A nanobody against a STAS domain-containing protein

The surface covered by this nanobody lies on a STAS domain-containing protein from Kitasatospora albolonga. It spans two helical stretches and the loops beside them, mixing small and nonpolar side chains with polar and acidic ones.

Target sequence: MDTPHITPHPDGWIEPVQLKITTYGTADGAVVVHLAGEISLDEGPNLQDTLAQALEPVLRCLIVDMAEVFFCDSAGLNALLNTRTATTTAGVDLVLTGVGERITRLFWATGTAEVFTVIATVQEALDRPGDGSTP

Starting nanobody: QVQLQESGGGLVQAGGSLRLSCAASGTGSNVLFTGWYRQAPGKEREFVATIFRGGGTRYADSVKGRFTISRDNAKNTVYLQMNSLKPEDTAVYYCAVVEWSPTVDVYWGQGTQVTVSS

Folding the sequences together gives this model.
């Protein structure tokens, strides 16, 4: 399955851009998972596994930073939906940040736009109370 | 096929203790966490405690210091030790196992009644 994010190989082969995942915790008990690249069929299970492991130290919320994510297919969406199931069951907030227009359209096209809490930036997500910030 | 069997519920006086057990069968190697939840009549089911595969635990504020979640991997069983019980702890207690790969699946037990008399 070809993707729009391809890193040329020196011998003329075309390889997909690898998803890079970086995880860090905050003093307030949030865990931030920063994603860079593309979330494709092969990366969906890896992303899900990484998010599952990141959930264990979370005390307040799990933040998935998608500001550098260029592409997300149905496998990537399923990984996020599965993560939402795990976080809801664990009593932990899940927040997506930096979701670009292409991925926002995917959420709307699949009927999942209202499923996720989406915030513009990681800092804004860290500044929110754990219950969604509405008075 | 994951199956969960809760046991250990019953009637106890305030200040007493109970130990709940959640014996699991049919789980694969991909259990992410096991949790305890409770539902009082007319109320929504609420989180009580979880234990993750790596041993991390989390508790609701209302039970911290009184309840302890633990696991016996040889018996594939998760326990909830409930001390200093209060009438407001009265509820049906449910365990849930969350597995991952290729999907995240949540399996619930049938529940066990805990009644704390004043």
């Amino acid at each position: 399955m070809d993707t729009p994010h391809i890193t040329p190989h020196p011998d003329g082969w075309i390889e997909p851009v690898q998803l890079k995942i970086t995880t860090y915790g905050t003093a307030d008990g949030a865990v931030v998972v920063h994603l860079a690249g593309e979330i494709s069929l092969d990366e969906g299970p890896n992303l899900q596994d990484t998010l599952a492991q990141a959930l264990e130290p979370v005390l307040r919320c799990l933040i998935v930073d998608m500001a550098e994510v260029f592409f997300c297919d149905s496998a990537g969406l399923n990984a996020l939906l599965n993560t939402r199931t795990a976080t809801t069951t664990a009593g932990v907030d899940l927040v997506l940040t930096g979701v670009g227009e292409r991925i926002t359209r995917l959420f709307w096209a699949t009927g999942t736009a209202e499923v996720f809490t989406v915030i513009a930036t990681v800092q804004e997500a860290l500044d929110r109370p754990g219950d969604g910030s509405t008075p | 096929q994951v199956q969960l069997q809760e046991s250990g519920g019953g009637l106890v006086q305030a200040g007493g203790s109970l130990r709940l057990s959640c014996a699991a069968s049919g789980t694969g190697s991909n259990v992410l966490f096991t949790g305890w939840y409770r539902q009082a009549p007319g109320k929504e089911r609420e989180f009580v405690a979880t234990i993750f595969r790596g041993g991390g635990t989390r508790y609701a504020d209302s039970v911290k210091g009184r309840f302890t979640i633990s696991r016996d991997n040889a018996k594939n069983t998760v326990y909830l030790q409930m001390n200093s019980l209060k009438p407001e702890d009265t509820a049906v207690y449910y365990c849930a196992v969350v597995e991952w790969s290729p999907t995240v699946d949540v399996y619930w037990g049938q529940g066990t009644q805990v009644t704390v008399s004043s």

Numbering runs sequentially along each chain and follows no antibody scheme. All structures and effects on binding described here are computed predictions, not laboratory measurements. Each candidate mutates the current lead, the best binder so far, and is compared with it.

Binder V98, in CDR3, rests against target T89. Does V98->L improve recognition of the target?

Prediction: Yes, recognition improves, and this candidate becomes the current lead. L98 reaches target A86 as well as T89, so the longer side chain probably fills space against the helix. Elsewhere, binder R58 gains a hydrogen bond to the backbone of target L59, binder W100 shifts from target D49 to A86, and binder V104 and V106 lose some packing.

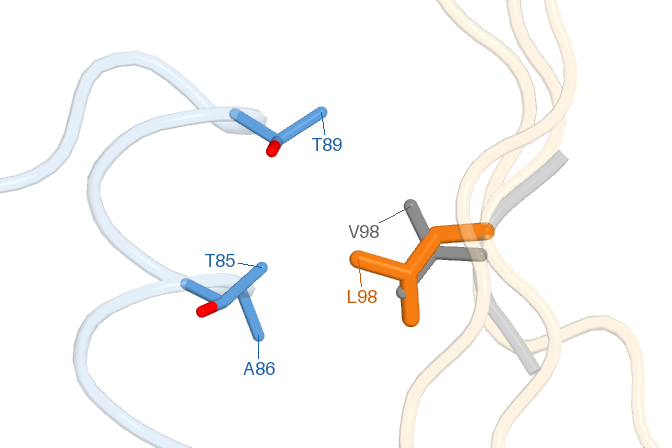
V98->L beside target T85, A86 and T89, with the old side chain gray, the new one orange and target residues blue. Dashes in these pictures mark polar contacts in a single prediction; some don't hold up in repeat predictions, and the text doesn't count them.

In CDR2, binder F52 lies against target L55 and E56, and the backbone of binder G54 hydrogen-bonds to that glutamate. Do F52->W and G54->M leave predicted affinity intact?

Prediction: No, affinity drops, and the lead stands. W52 adds contact with target A90, while M54 touches target E56 without the hydrogen bond. Either that loss or the bulkier ring could be responsible.

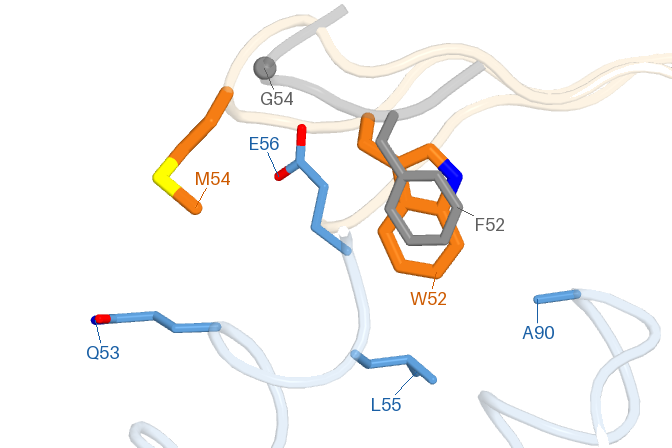
F52->W and G54->M with target Q53, L55, E56 and A90.

Binder L98 contacts target A86 and T89, while V106, also in CDR3, only grazes target T85 and T89. Do L98->I and V106->I impair modelled binding?

Prediction: Yes, binding is impaired, and neither mutation is kept. Both isoleucines touch target T89, but position 98 no longer reaches target A86. Isoleucine's shape may fit less well there, though the mutations are not tested separately.

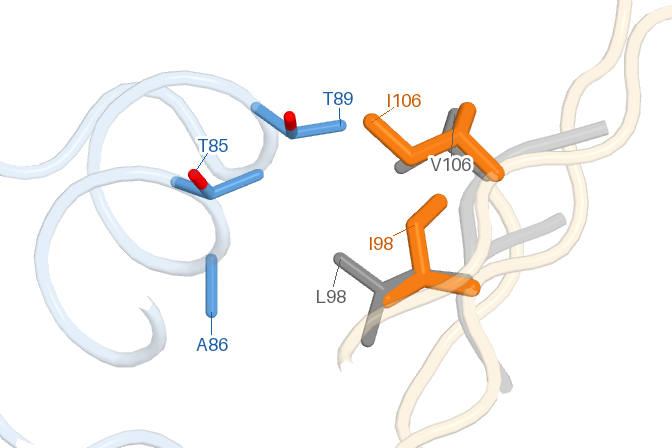
L98->I and V106->I with target T85, A86 and T89.

Binder R58, in CDR2, hydrogen-bonds to the target backbone at V58, L59, A90 and G91 and leans on target L59 and V92. Does R58->V improve recognition?

Prediction: No, recognition worsens sharply, and the lead is unchanged. No reliable bound arrangement emerges. Valine cannot supply arginine's hydrogen bonds, on which this particular lead may depend.

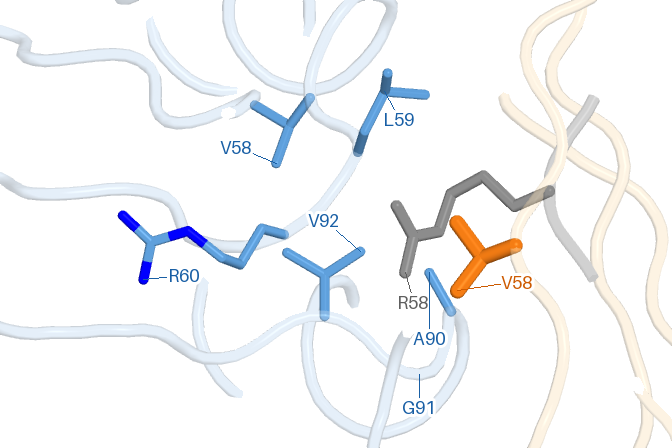
Binder R58->V with target V58, L59, R60, A90, G91 and V92.

Binder T50, in CDR2, makes only slight contact with target T89 and A90. Does T50->D preserve predicted affinity?

Prediction: No, affinity falls steeply, and the candidate is discarded. The binder cannot be placed with confidence. A plausible cause is the cost of burying a negative charge with no positive partner.

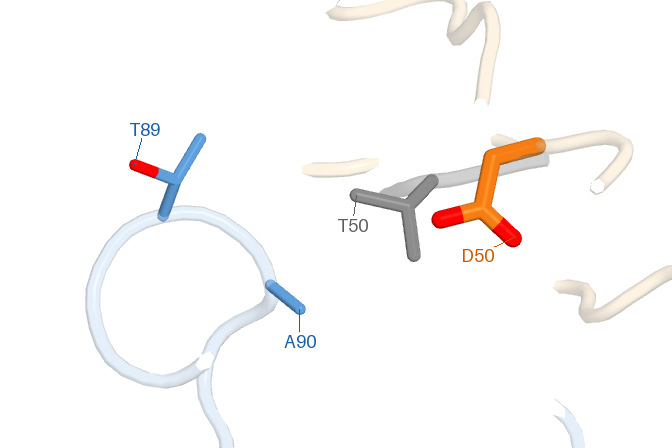
T50->D with target T89 and A90.

Binder L32, in CDR1, touches target A52, and binder G56, in CDR2, bonds through its backbone to target E56. Do L32->R and G56->N impair modelled binding?

Prediction: No, they improve binding, and both enter the current lead. R32 keeps the old contact and forms a salt bridge with target D49. N56 bonds to the backbone of target E56, and binder W100 gains a hydrogen bond to target Q48. Charge pairing probably helps, but neither mutation can take sole credit.

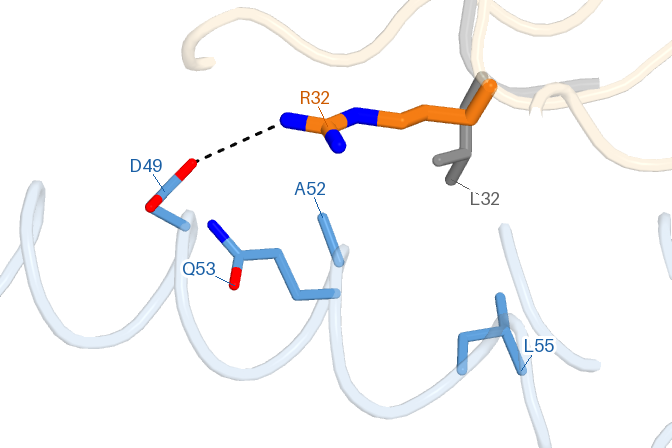
L32->R with target D49, A52, Q53 and L55.

Binder L98 sits against target A86 and T89. Does L98->G give better recognition of the target?

Prediction: No, recognition is far worse, so leucine stays. The complex has no dependable structure. Removing the side chain likely leaves a gap against the helix and loosens CDR3.

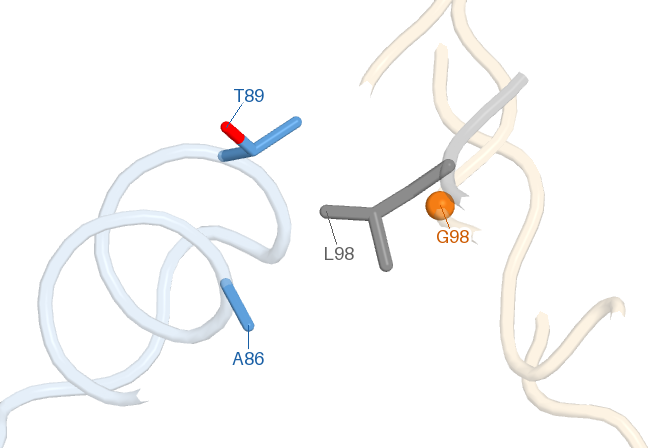
L98->G with target A86 and T89.

Binder W100, in CDR3, hydrogen-bonds to target Q48 and nestles among target L51, A52, N82, T83 and A86. Does W100->L leave expected affinity intact?

Prediction: No, affinity drops greatly, and tryptophan is retained. L100 touches only target Q48 and D49, and binder R32 loses contact with target A52. Leucine seems too small to bridge the helices as the indole ring does, and its side chain cannot donate a hydrogen bond.

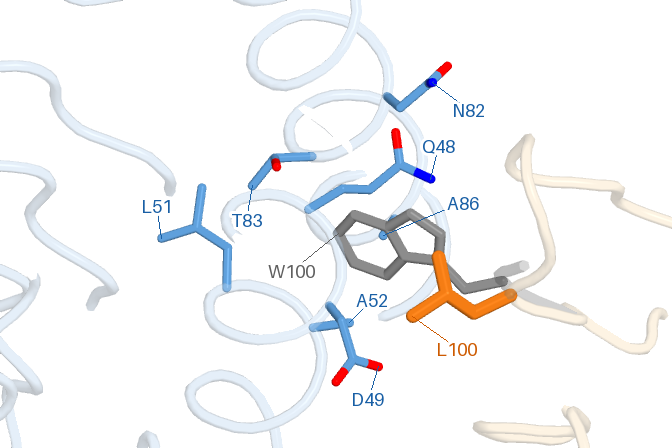
W100->L with target Q48, D49, L51, A52, N82, T83 and A86.

Binder R32 pairs with target D49 and touches A52, while the backbone of binder G54 bonds to target E56. Do R32->T and G54->K weaken predicted binding?

Prediction: Yes, binding weakens, and the lead stands. T32 has no lasting contact with the target, whereas K54 keeps the backbone bond and lies against target E56. The lost salt bridge is the likelier cause, though it is not isolated.

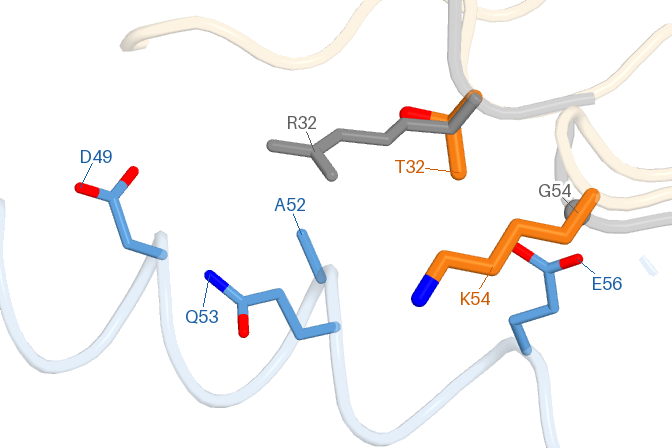
R32->T and G54->K with target D49, A52, Q53 and E56.

Binder R53, in CDR2, brushes target E56, and binder V104, in CDR3, rests on target N82 and T85. Do R53->Y and V104->T improve recognition?

Prediction: No, recognition worsens greatly, and both are dropped. The binder's placement becomes uncertain. Losing a positive charge near the glutamate could matter, as could putting a hydroxyl where a methyl group packed.

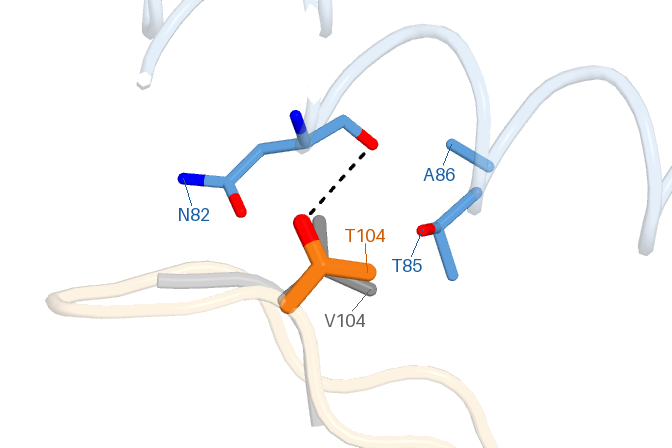
V104->T with target N82, T85 and A86.

Binder P102, in CDR3, scarcely meets target Q48 and N82. Does P102->N leave predicted affinity unchanged?

Prediction: No, affinity actually increases, and N102 joins the current lead. Its backbone hydrogen-bonds to target Q48 and N82, and the backbone of binder G55 gains a bond to target E56. Replacing proline frees a backbone NH and relaxes the loop's geometry, which may matter more than the new side chain.

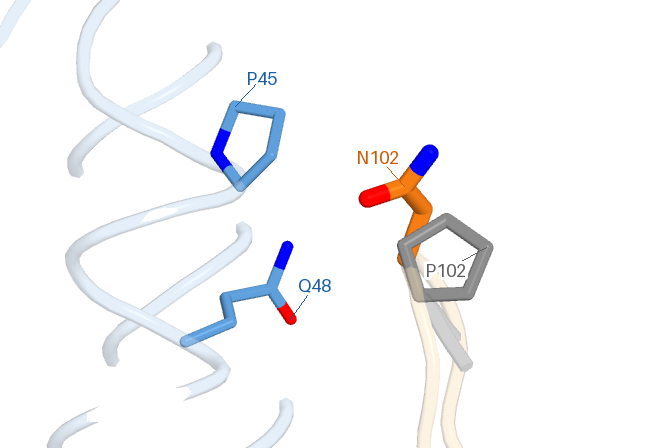
P102->N with target P45 and Q48.

Binder G54 meets target E56 through a backbone hydrogen bond. Does G54->R impair modelled binding?

Prediction: No, binding is about the same, and the lead keeps glycine. R54 retains the bond and lies along target E56 without forming a salt bridge. Binder G55 loses its bond to that glutamate, and binder D61 sits near the like-charged target D131, so gains and losses may cancel.

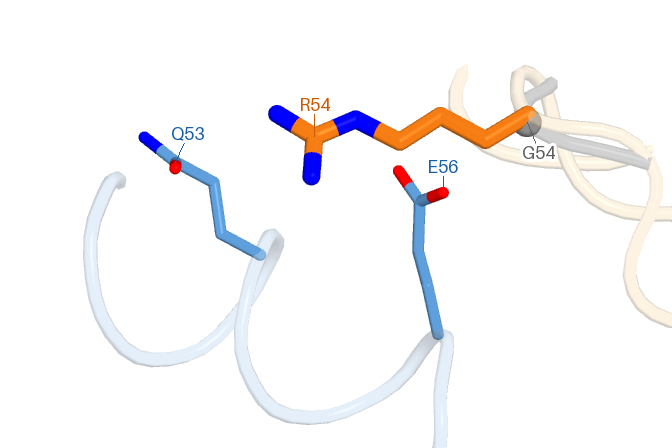
G54->R with target Q53 and E56.

Binder F52 covers target L55 and E56, and binder L98 covers target A86 and T89. Do F52->L and L98->K confer better recognition?

Prediction: No, recognition is much poorer, and neither is kept. No trustworthy complex is obtained. Lysine would probably bury a charge in a snug, uncharged site, though losing the aromatic ring at 52 may also contribute.

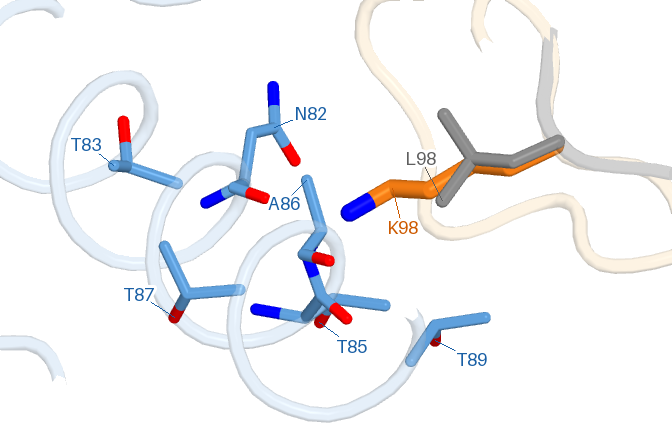
L98->K, laid onto the earlier design's pose, with target N82, T83, T85, A86, T87 and T89.

Binder R58 now bonds to the target backbone at L59, A90 and G91, touches target V92 and forms a salt bridge with target D131. Does R58->V leave this lead's predicted affinity intact?

Prediction: Yes, affinity is roughly intact, though the lead keeps arginine. The valine touches only target V92. Binder T50 gains a bond to the backbone of target A90, while binder G55 loses its bond to target E56. The same mutation was very costly earlier, so the changes since adopted at 32, 56 and 102 may have reduced reliance on R58.

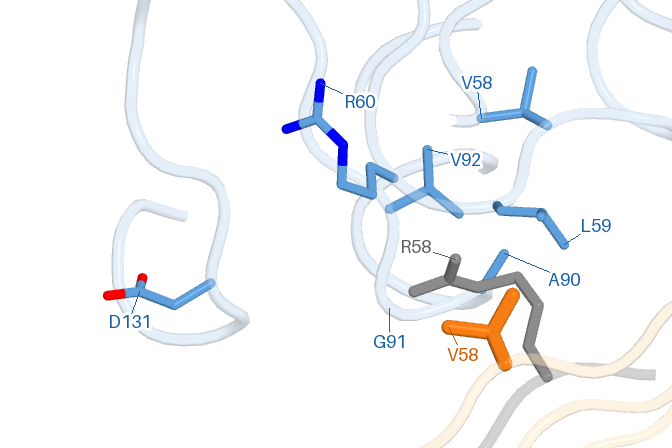
Binder R58->V with target L59, A90, G91, V92 and D131.

Binder F33, in CDR1, presses on target T89 and A90. Does F33->Q impair computed binding?

Prediction: Yes, binding is severely impaired, and phenylalanine stays. Q33 trades that packing for a hydrogen bond to the backbone of target A86. Binder G55 and N102 lose their bonds to target E56 and Q48, respectively. The ring apparently provides a nonpolar seat that also steadies the other loops.

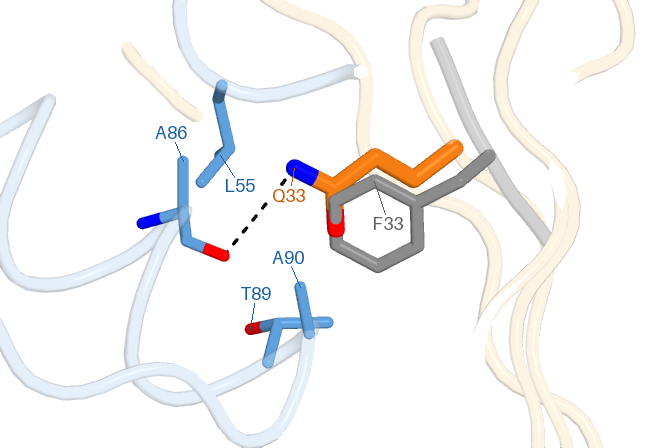
F33->Q with target L55, A86, T89 and A90.

Binder V104 lies against target N82 and T85. Does V104->N improve recognition?

Prediction: No, recognition deteriorates sharply, and the lead stands. No convincing bound structure results. Together with the earlier candidate carrying threonine here, this suggests a need for nonpolar packing even beside polar target residues.

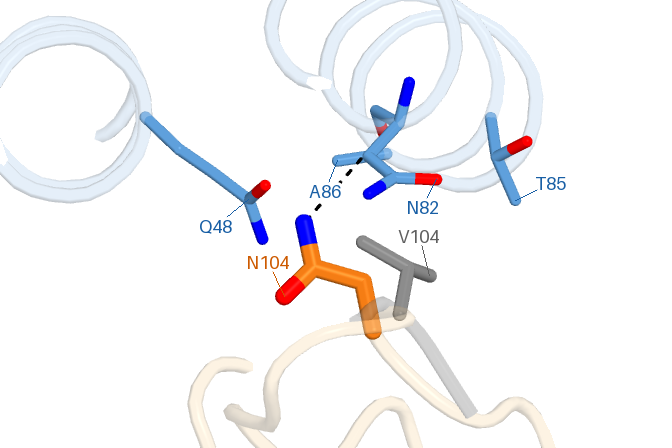
V104->N with target Q48, N82, T85 and A86.

Binder L98 contacts target A86 and T89, while binder V106 skims target T85 and T89. Do L98->V and V106->I preserve expected affinity?

Prediction: Yes, affinity is about the same, and the lead is not replaced. V98 hardly reaches target T89, but I106 settles against it, perhaps compensating. The contacts do not explain why this pair is tolerated when the pair of isoleucines, in an earlier lead, was not.

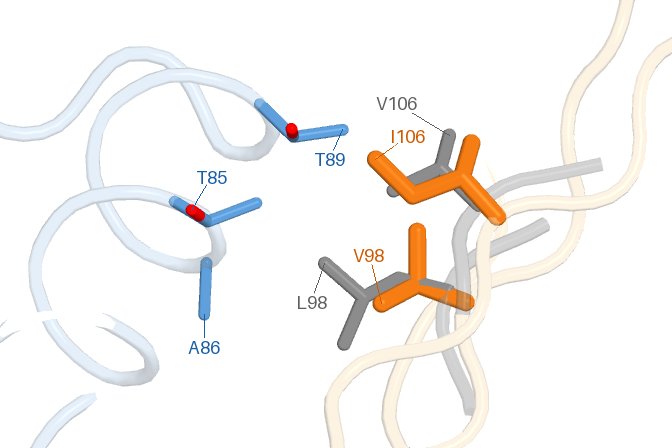
L98->V and V106->I with target T85, A86 and T89.

The backbone of binder N102 bonds to target Q48 and N82. Does N102->E impair predicted binding?

Prediction: No, binding is essentially intact, and the lead keeps asparagine. E102 makes the same backbone bonds, supporting the inference that this position works through its main chain.

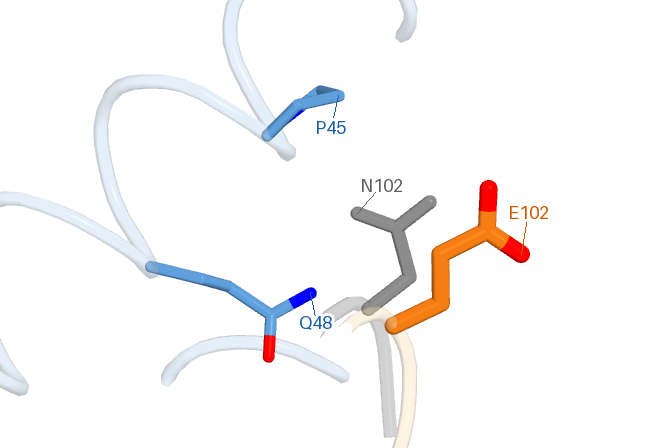
N102->E with target P45 and Q48.

The best design overall carries V98->L, L32->R, G56->N and P102->N. It is predicted to bind far better than the starting nanobody, and its interface is modelled with confidence.

Final sequence: QVQLQESGGGLVQAGGSLRLSCAASGTGSNVRFTGWYRQAPGKEREFVATIFRGGNTRYADSVKGRFTISRDNAKNTVYLQMNSLKPEDTAVYYCAVLEWSNTVDVYWGQGTQVTVSS

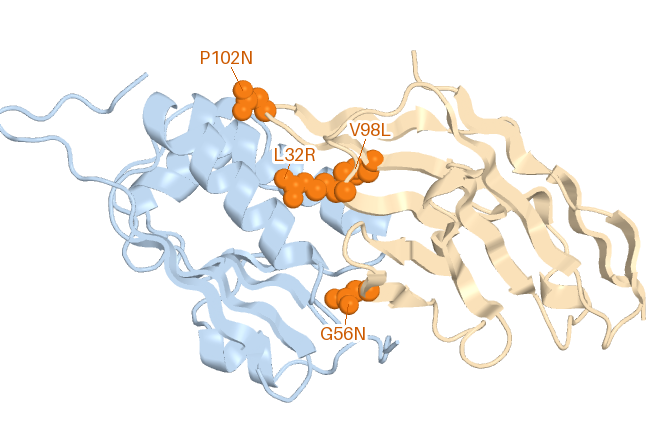
The whole final complex, with the target pale blue, the binder pale orange and the side chains that differ from the start as orange spheres.

The predictions favor a binder that lays nonpolar side chains across the target's helices: tryptophan at 100 to span them, phenylalanine at 33 over target T89 and A90, valine at 104 against target N82 and T85, and leucine at 98 against target A86 and T89. Valine at 98 is tolerated alongside I106. Phenylalanine is the safest choice at 52, although its replacements appear only in paired mutations.

Around that core, the predictions favor a residue with a free backbone NH at 102, such as asparagine or glutamate. They also favor binder R32 and N56 as a pair, facing target D49 and E56. Binder R58 bonds to the target's backbone and appears crucial in an early lead but replaceable in the final one, while a side chain at 54 brings no evident gain. The changes to avoid are shrinking W100, removing the side chain at 98, making 33 or 104 polar, and placing a negative charge at 50 or, less certainly, a positive one at 98.